# Designing a minibinder against a Culex salivary peptide

The target was a putative 9.7 kDa salivary peptide from Culex mosquitoes. Its binding site consisted mainly of strands and adjoining loops, with a mix of nonpolar side chains, arginines and accessible backbone.

Target sequence: MLATILIFSTLSAAAFAEPKCVYLNCMREYRPAGAYCAHGDPYSLCQCRNGYNYAVLYRCPYGQAFNEYLNRCDYDTERTRNTCSYFFRRRGMDPNPYGYGKLGYNKY

Starting binder, 92 residues: GDDDDDDDLTYRKISLFDVLKADGTPLDEININVTTDANGKVVAVMVFLFDDDDPDNPVSAQVSDGAAYAYVLSKLSPADAARVRSIVASLQ

This is the structural model for those sequences.
Amino acid sequence: MLATILIFSTLSAAAFAEPKCVYLNCMREYRPAGAYCAHGDPYSLCQCRNGYNYAVLYRCPYGQAFNEYLNRCDYDTERTRNTCSYFFRRRGMDPNPYGYGKLGYNKY
Amino acid sequence: GDDDDDDDLTYRKISLFDVLKADGTPLDEININVTTDANGKVVAVMVFLFDDDDPDNPVSAQVSDGAAYAYVLSKLSPADAARVRSIVASLQ
Repeated sequence: MLATILIFSTLSAAAFAEPKCVYLNCMREYRPAGAYCAHGDPYSLCQCRNGYNYAVLYRCPYGQAFNEYLNRCDYDTERTRNTCSYFFRRRGMDPNPYGYGKLGYNKY
Repeated sequence: GDDDDDDDLTYRKISLFDVLKADGTPLDEININVTTDANGKVVAVMVFLFDDDDPDNPVSAQVSDGAAYAYVLSKLSPADAARVRSIVASLQ
């Protein structure tokens, strides 16, 4: 009797992992709007898709950063960028996870 | 009162399903994120398109950026662009 070998070649959904958004579990987040700061990138945002536990990364237009308080892209100012720094600090996270902050961002 | 004004904003999401792109093929979902102040005034609206057939090119816009909003609507069938426009107009 020949043993049947089941070769299961499933494409992994892990290809959807957005490193800047992986800190989120969209099914556990308390805000219903679904847009959050991108970790280590103040010029992007993480939008929680309905029915999924992961978020999709979107970029703000050139010259804009994500304003977490207003939940929109806004002109790139220190005040705007600080909304995301504050967001991560409130979550107990390093706003700049690349080690030295100067190396993890465009220099502005 | 003397309450912290940080908690006066309200955030909500409107999800649209059974939607079509301009070429008549299915789009996976449209999300409309709405931020309102304590007086009910809308202070931000963002529109997001989810297209699993083109995951490397996410499309979104703030409604207050008219050119970007028009570009987002141009990706939708006329009927679904009208649905989005009607919802956004109702957000007074």

All structures and binding outcomes described here were predicted by computer, not measured.

At the start, the binder's third strand made backbone hydrogen bonds to target Y58 and R72, while its other strands added packing and polar contacts. Each candidate introduced binder substitutions into the baseline, meaning the best design so far, and these were kept only if it became the new baseline.

## The third and fourth strands

D37->N + Q62->T made the modelled interaction much weaker. Binder Q62 had hydrogen-bonded to the backbone of target C73, whereas D37, in a binder loop, had no consistent contact. The candidate could not be placed reliably on the target, and the old contacts did not reveal why.

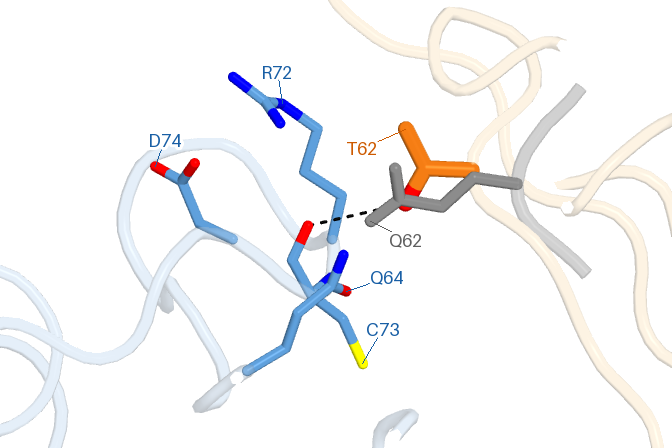
Q62->T is shown with the old side chain in gray, the new one in orange, and target Q64, R72, C73 and D74 in blue. Dashes in these pictures mark polar contacts in a single prediction; the description keeps to bonds found in a majority of the models.

With F48->M + F50->Y, the modelled interaction weakened sharply. Binder F48 had rested against target L45, Q47 and Y58, and binder F50 against target Q47, R49, V56 and Y58. No dependable complex emerged, perhaps because removing one ring or adding a hydroxyl to the other disturbed this broad patch.

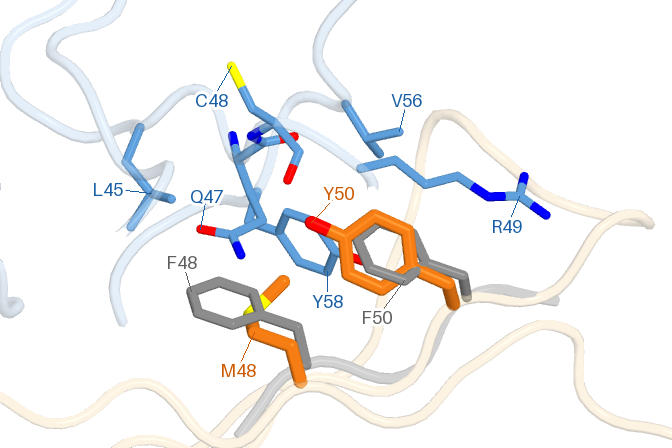
F48->M + F50->Y is overlaid on the earlier pose beside target L45, Q47, R49, V56 and Y58.

M46->Q + P58->Y gave a far weaker modelled interaction. Binder M46 had lain against target R72, and binder P58 against target Y58. Added polarity at the first position or a bulky ring replacing the loop proline could have spoiled the fit, but the new arrangement was uncertain.

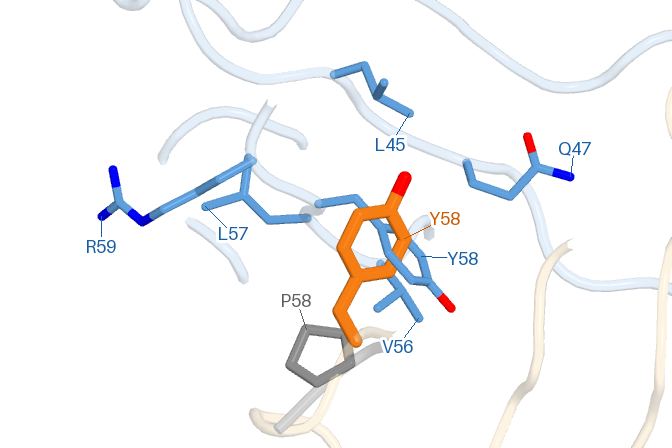
Binder P58->Y is overlaid on the earlier pose near target V56, L57, Y58 and R59.

## The first helix and the face of the sheet

D6->Y + A68->S strengthened the modelled interaction and became the baseline. In the binder's first helix, D6 had only grazed target Y69, but Y6 packed against target Y69 and L70 and hydrogen-bonded to target N67. Binder D5 also gained a salt bridge to target R79, and binder K13 and S15 gained hydrogen bonds to target N50.

Tyrosine offers a ring for packing and a hydroxyl for hydrogen bonding, which plausibly suited this mixed surface. Binder position 68 had no consistent contact before or after, although neither substitution was tested alone.

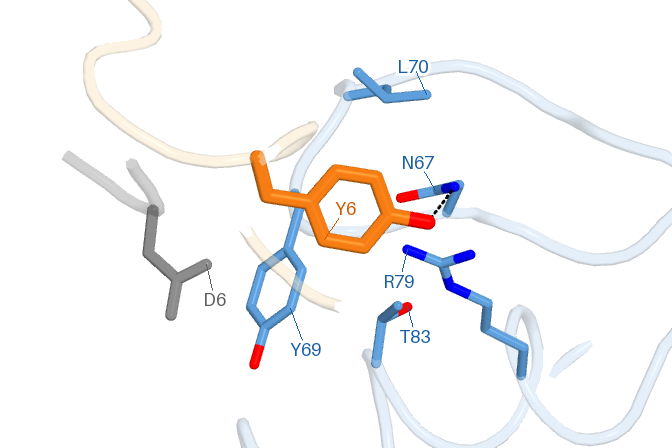
D6->Y is shown near target N67, Y69, L70 and R79, with the old binder overlaid on the new pose.

After D5->E + F48->M, the modelled interaction was much weaker, with no reliable placement. Glutamate retained the charge that binder D5 had presented to target R79 but lengthened its reach. Methionine removed the ring lying against target L45, Q47 and Y58. This second setback involving F48->M suggested that the ring mattered.

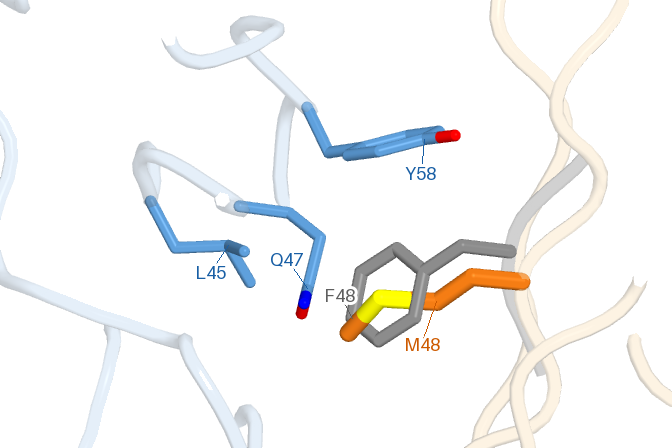
F48->M is shown beside target L45, Q47 and Y58.

F17->M + E29->L greatly weakened the modelled interaction. Binder F17 had only brushed target N50, while binder E29 had hydrogen-bonded to it and formed a salt bridge with target R49. Leucine's side chain can do neither, a possible reason that no clear binding arrangement remained.

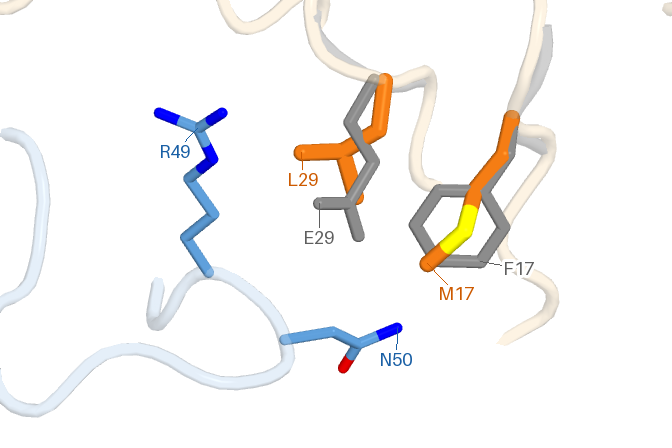
F17->M + E29->L is overlaid on the earlier pose beside target R49 and N50.

Y11->K + F17->T left the modelled interaction about the same, so the baseline stood. Binder Y11 had packed against target Y69 and N71 and bonded to the Y69 backbone. Lysine instead lay against target A33 and N71 and engaged target E68 through a salt bridge and a backbone hydrogen bond. Binder T17 made no lasting contact, and binder N33 and F50 lost some packing, so gains and losses may have cancelled.

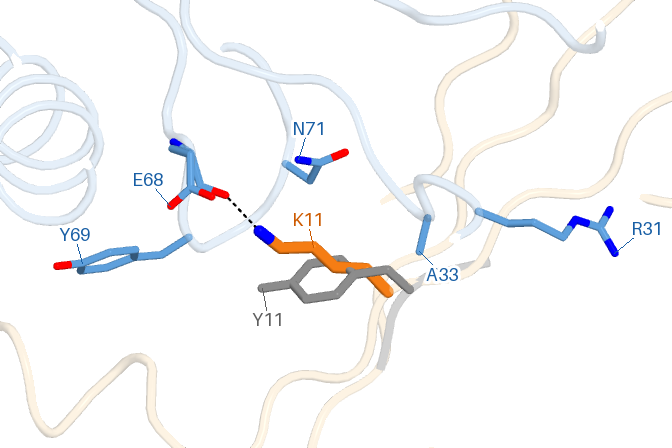
Y11->K is shown with target A33, E68, Y69 and N71.

The modelled interaction became far weaker with Y11->I + N33->L. Binder N33 had touched target A33 and hydrogen-bonded to target Q47, and binder Y11 had bonded to the backbone of target Y69. Neither replacement side chain can form hydrogen bonds, which may explain why the complex became uncertain.

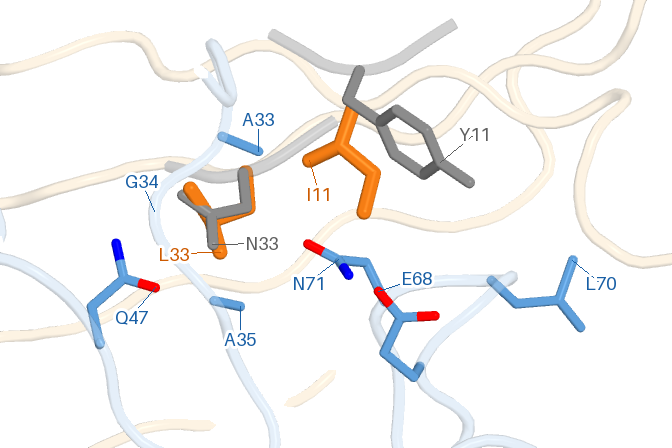
Y11->I + N33->L is overlaid on the earlier pose near target A33, Q47, L70 and N71.

N31->D + Q62->S made no appreciable difference to the modelled interaction and was not kept. Binder position 31 still hydrogen-bonded to target Q47, and position 62 to the backbone of target C73. Packing against target C73 and A33 was reduced, but preserving the polar links apparently sufficed.

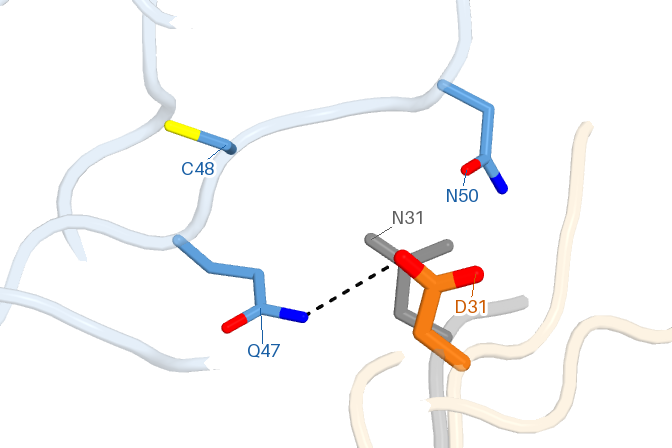
N31->D is shown beside target Q47, C48 and N50.

Y6->E + N33->Y weakened the modelled interaction severely, leaving no trustworthy pose. Glutamate removed the binder ring that had covered target Y69 and L70. Tyrosine, meanwhile, may have been too large for the space that binder N33 had occupied beside target A33 and Q47.

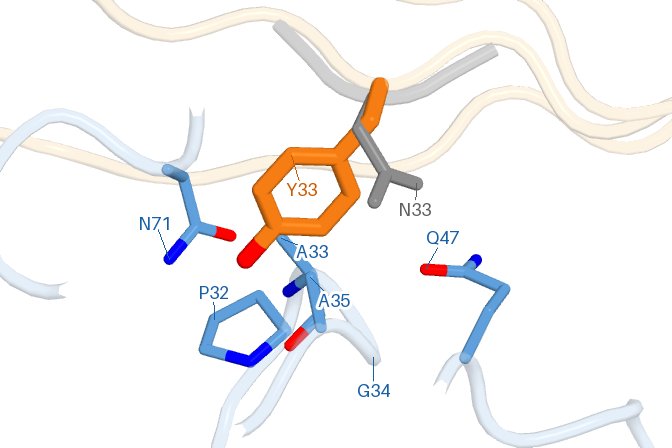
N33->Y is overlaid on the earlier pose near target P32, A33, Q47 and N71.

For Y6->D + F48->L, the modelled interaction was much weaker, and the placement doubtful. The binder gave up aromatic rings facing both target Y69 and L70 and target L45, Q47 and Y58. Leucine is hydrophobic but lacks phenylalanine's flat face, although the reversal at position 6 obscured its contribution.

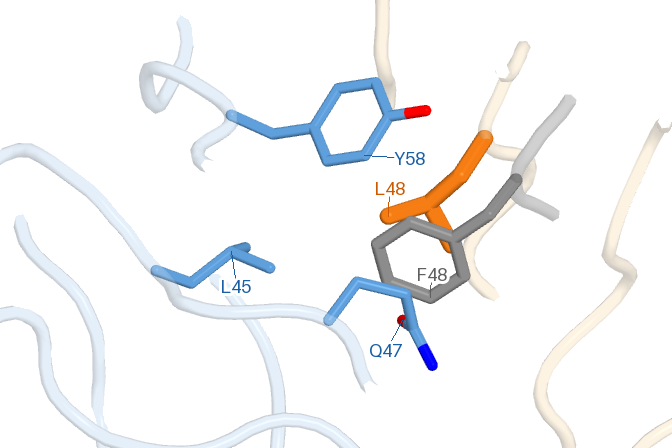
F48->L is shown beside target L45, Q47 and Y58.

## The outer strands and their neighbors

K13->D + P55->E produced a far weaker modelled interaction, with no dependable pose. Binder K13 had stretched across target A33 to hydrogen-bond with target N50 and the C48 backbone, while binder P55 had no regular contact. A short, negative aspartate probably could not replace that long hydrogen-bond donor.

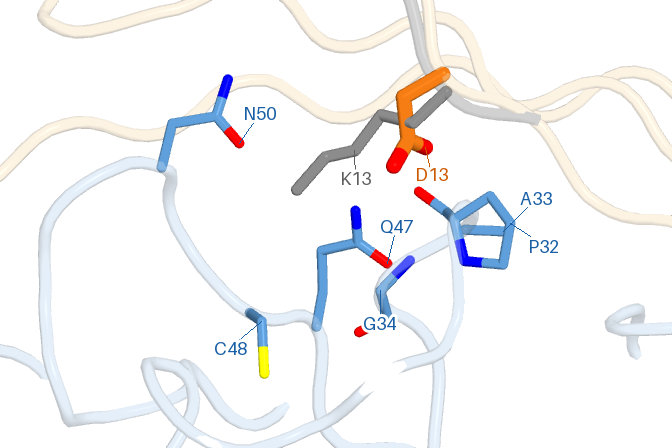
K13->D is overlaid on the earlier pose near target A33, C48 and N50.

With R12->E + Q62->T, the modelled interaction grew stronger, and both substitutions joined Y6 and S68 in the baseline. Binder position 12 only skimmed target P32 and A33, before and after. Binder T62 kept the hydrogen bond to the target C73 backbone but packed against R72 instead of C73. Binder D2 gained a salt bridge to target R79, and binder M46 gained packing against target L45 and N71, while binder L9 and Y11 stopped packing against target Y69.

These scattered changes suggested a small resettling of the interface. Q62->T had earlier fared badly alongside D37->N, so its effect could not be separated from its partner or the surrounding design.

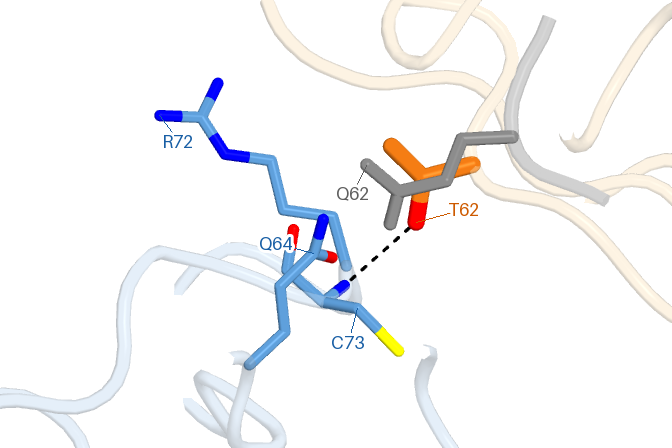
Q62->T is shown beside target Q64, R72 and C73.

D28->G + N33->M made the modelled interaction much weaker and the pose uncertain. Binder D28 had formed a salt bridge with target R49, and binder N33 had hydrogen-bonded to target Q47 and the A33 backbone. Both polar side chains were removed, and glycine may also have loosened the second strand.

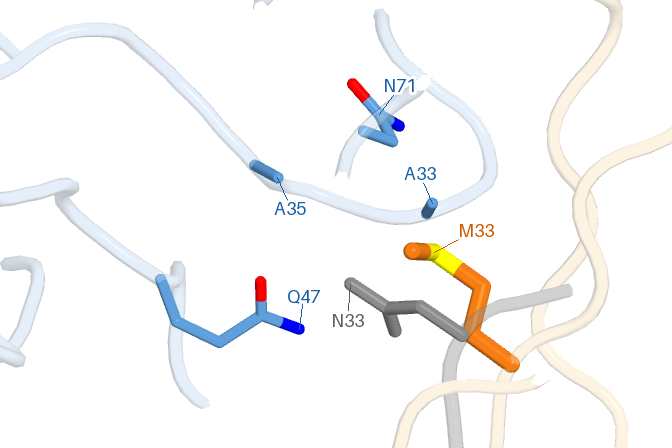
N33->M is overlaid on the earlier pose near target A33, A35, Q47 and N71.

Y6->V + T35->W brought a large weakening of the modelled interaction. Both binder residues had touched target L70, with T35 bonding to its backbone and Y6 to target N67. No reliable complex was predicted. Valine may have been too short, or tryptophan too bulky, for this corner.

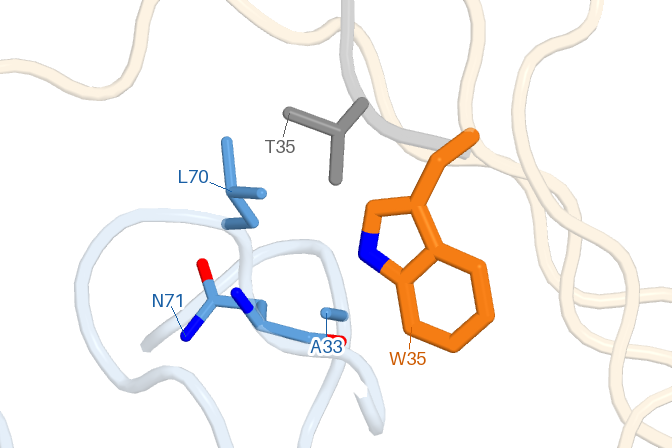
T35->W is shown with target A33, L70 and N71.

After E29->T + S68->A, the modelled interaction was far weaker, without a convincing pose. Binder E29 had packed against and hydrogen-bonded to target N50, while binder S68 had only grazed target P61. Threonine may have lacked the necessary reach, though a role for serine could not be excluded.

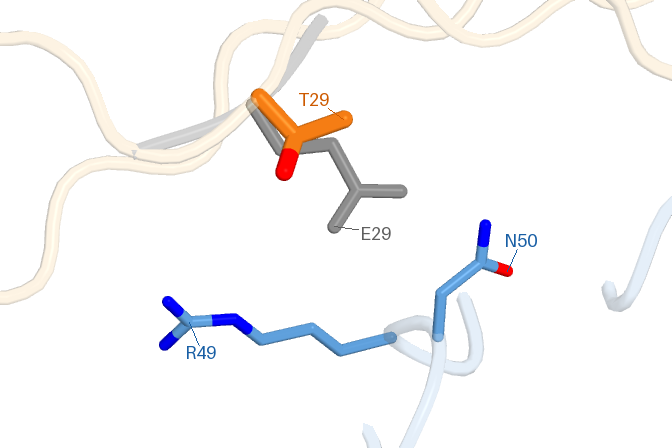
E29->T is overlaid on the earlier pose beside target R49 and N50.

## The loops and adjoining strands

L9->Y + D28->N left the modelled interaction essentially unchanged and was not adopted. Binder Y9 rested against target L70 as leucine had, although binder Y6 lost that contact and binder D2 lost its backbone hydrogen bond to target R79. Binder N28 still touched target R49 without the salt bridge, suggesting that this charge pair was dispensable here.

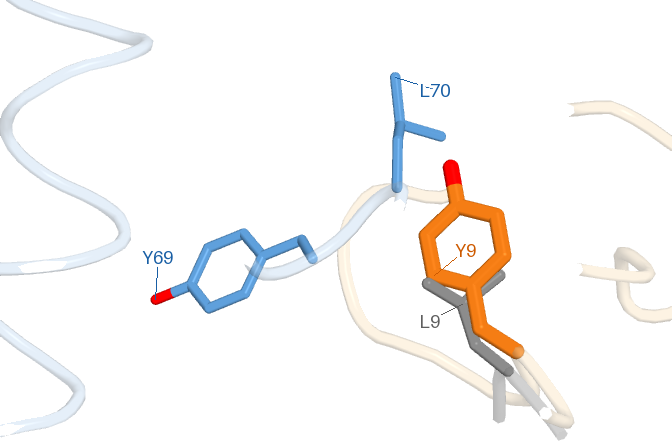
L9->Y is shown beside target Y69 and L70.

The modelled interaction held steady with E12->D + F17->L, and the baseline was retained. Binder D12 just brushed target A33, binder L17 lost phenylalanine's faint contact with target N50, and binder Y11 regained packing against target Y69. Both substituted positions were peripheral, which probably explained their tolerance.

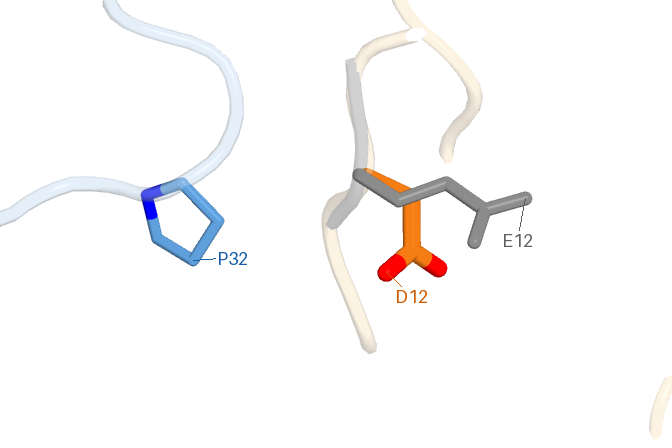
E12->D is shown near target P32.

N33->S + V59->Y weakened the modelled interaction greatly, and no reliable placement emerged. Serine is polar but may have been too short to link target Q47 and the A33 backbone as asparagine had. Binder V59 had scarcely reached target Y58, yet a larger ring there could also have interfered.

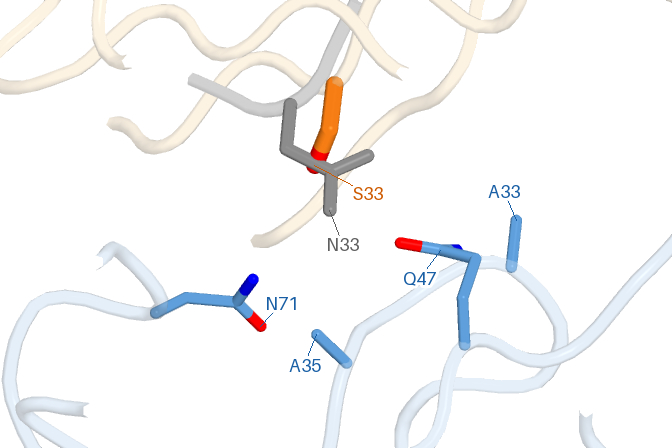
N33->S is overlaid on the earlier pose near target A33, A35, Q47 and N71.

## The whole interface

The best design carried D6->Y + R12->E + Q62->T + A68->S. Its modelled interaction was much stronger than that of the start, and its interface was predicted with confidence.

Final binder: GDDDDYDDLTYEKISLFDVLKADGTPLDEININVTTDANGKVVAVMVFLFDDDDPDNPVSATVSDGASYAYVLSKLSPADAARVRSIVASLQ

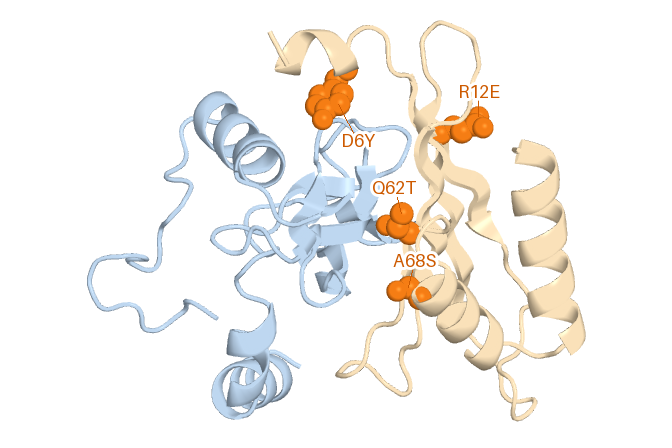
The final complex is shown with the target in pale blue, the binder in pale orange, and side chains that differ from the start as orange spheres.

The predictions favored a binder strand held by backbone hydrogen bonds to target Y58 and R72, with nonpolar M46 and aromatic F48 and F50 covering the target surface around L45, Q47 and Y58. Around this center, they favored tyrosine at binder position 6 for target N67, Y69 and L70, and acidic binder D2 and D5 for target R79.

They also favored polar binder side chains of suitable length: K13 and E29 for target N50, N33 for target A33 and Q47, and T35 for the target L70 backbone. At binder position 62, glutamine, serine and threonine could each reach the target C73 backbone. Binder positions 9, 11, 12, 17, 28 and 31 accepted some variation.

The predictions argued against removing the binder rings at 6 and 48, replacing N33, reversing the charge of K13, shortening E29 or crowding position 35. Because substitutions always came in pairs, each of these preferences remained an inference.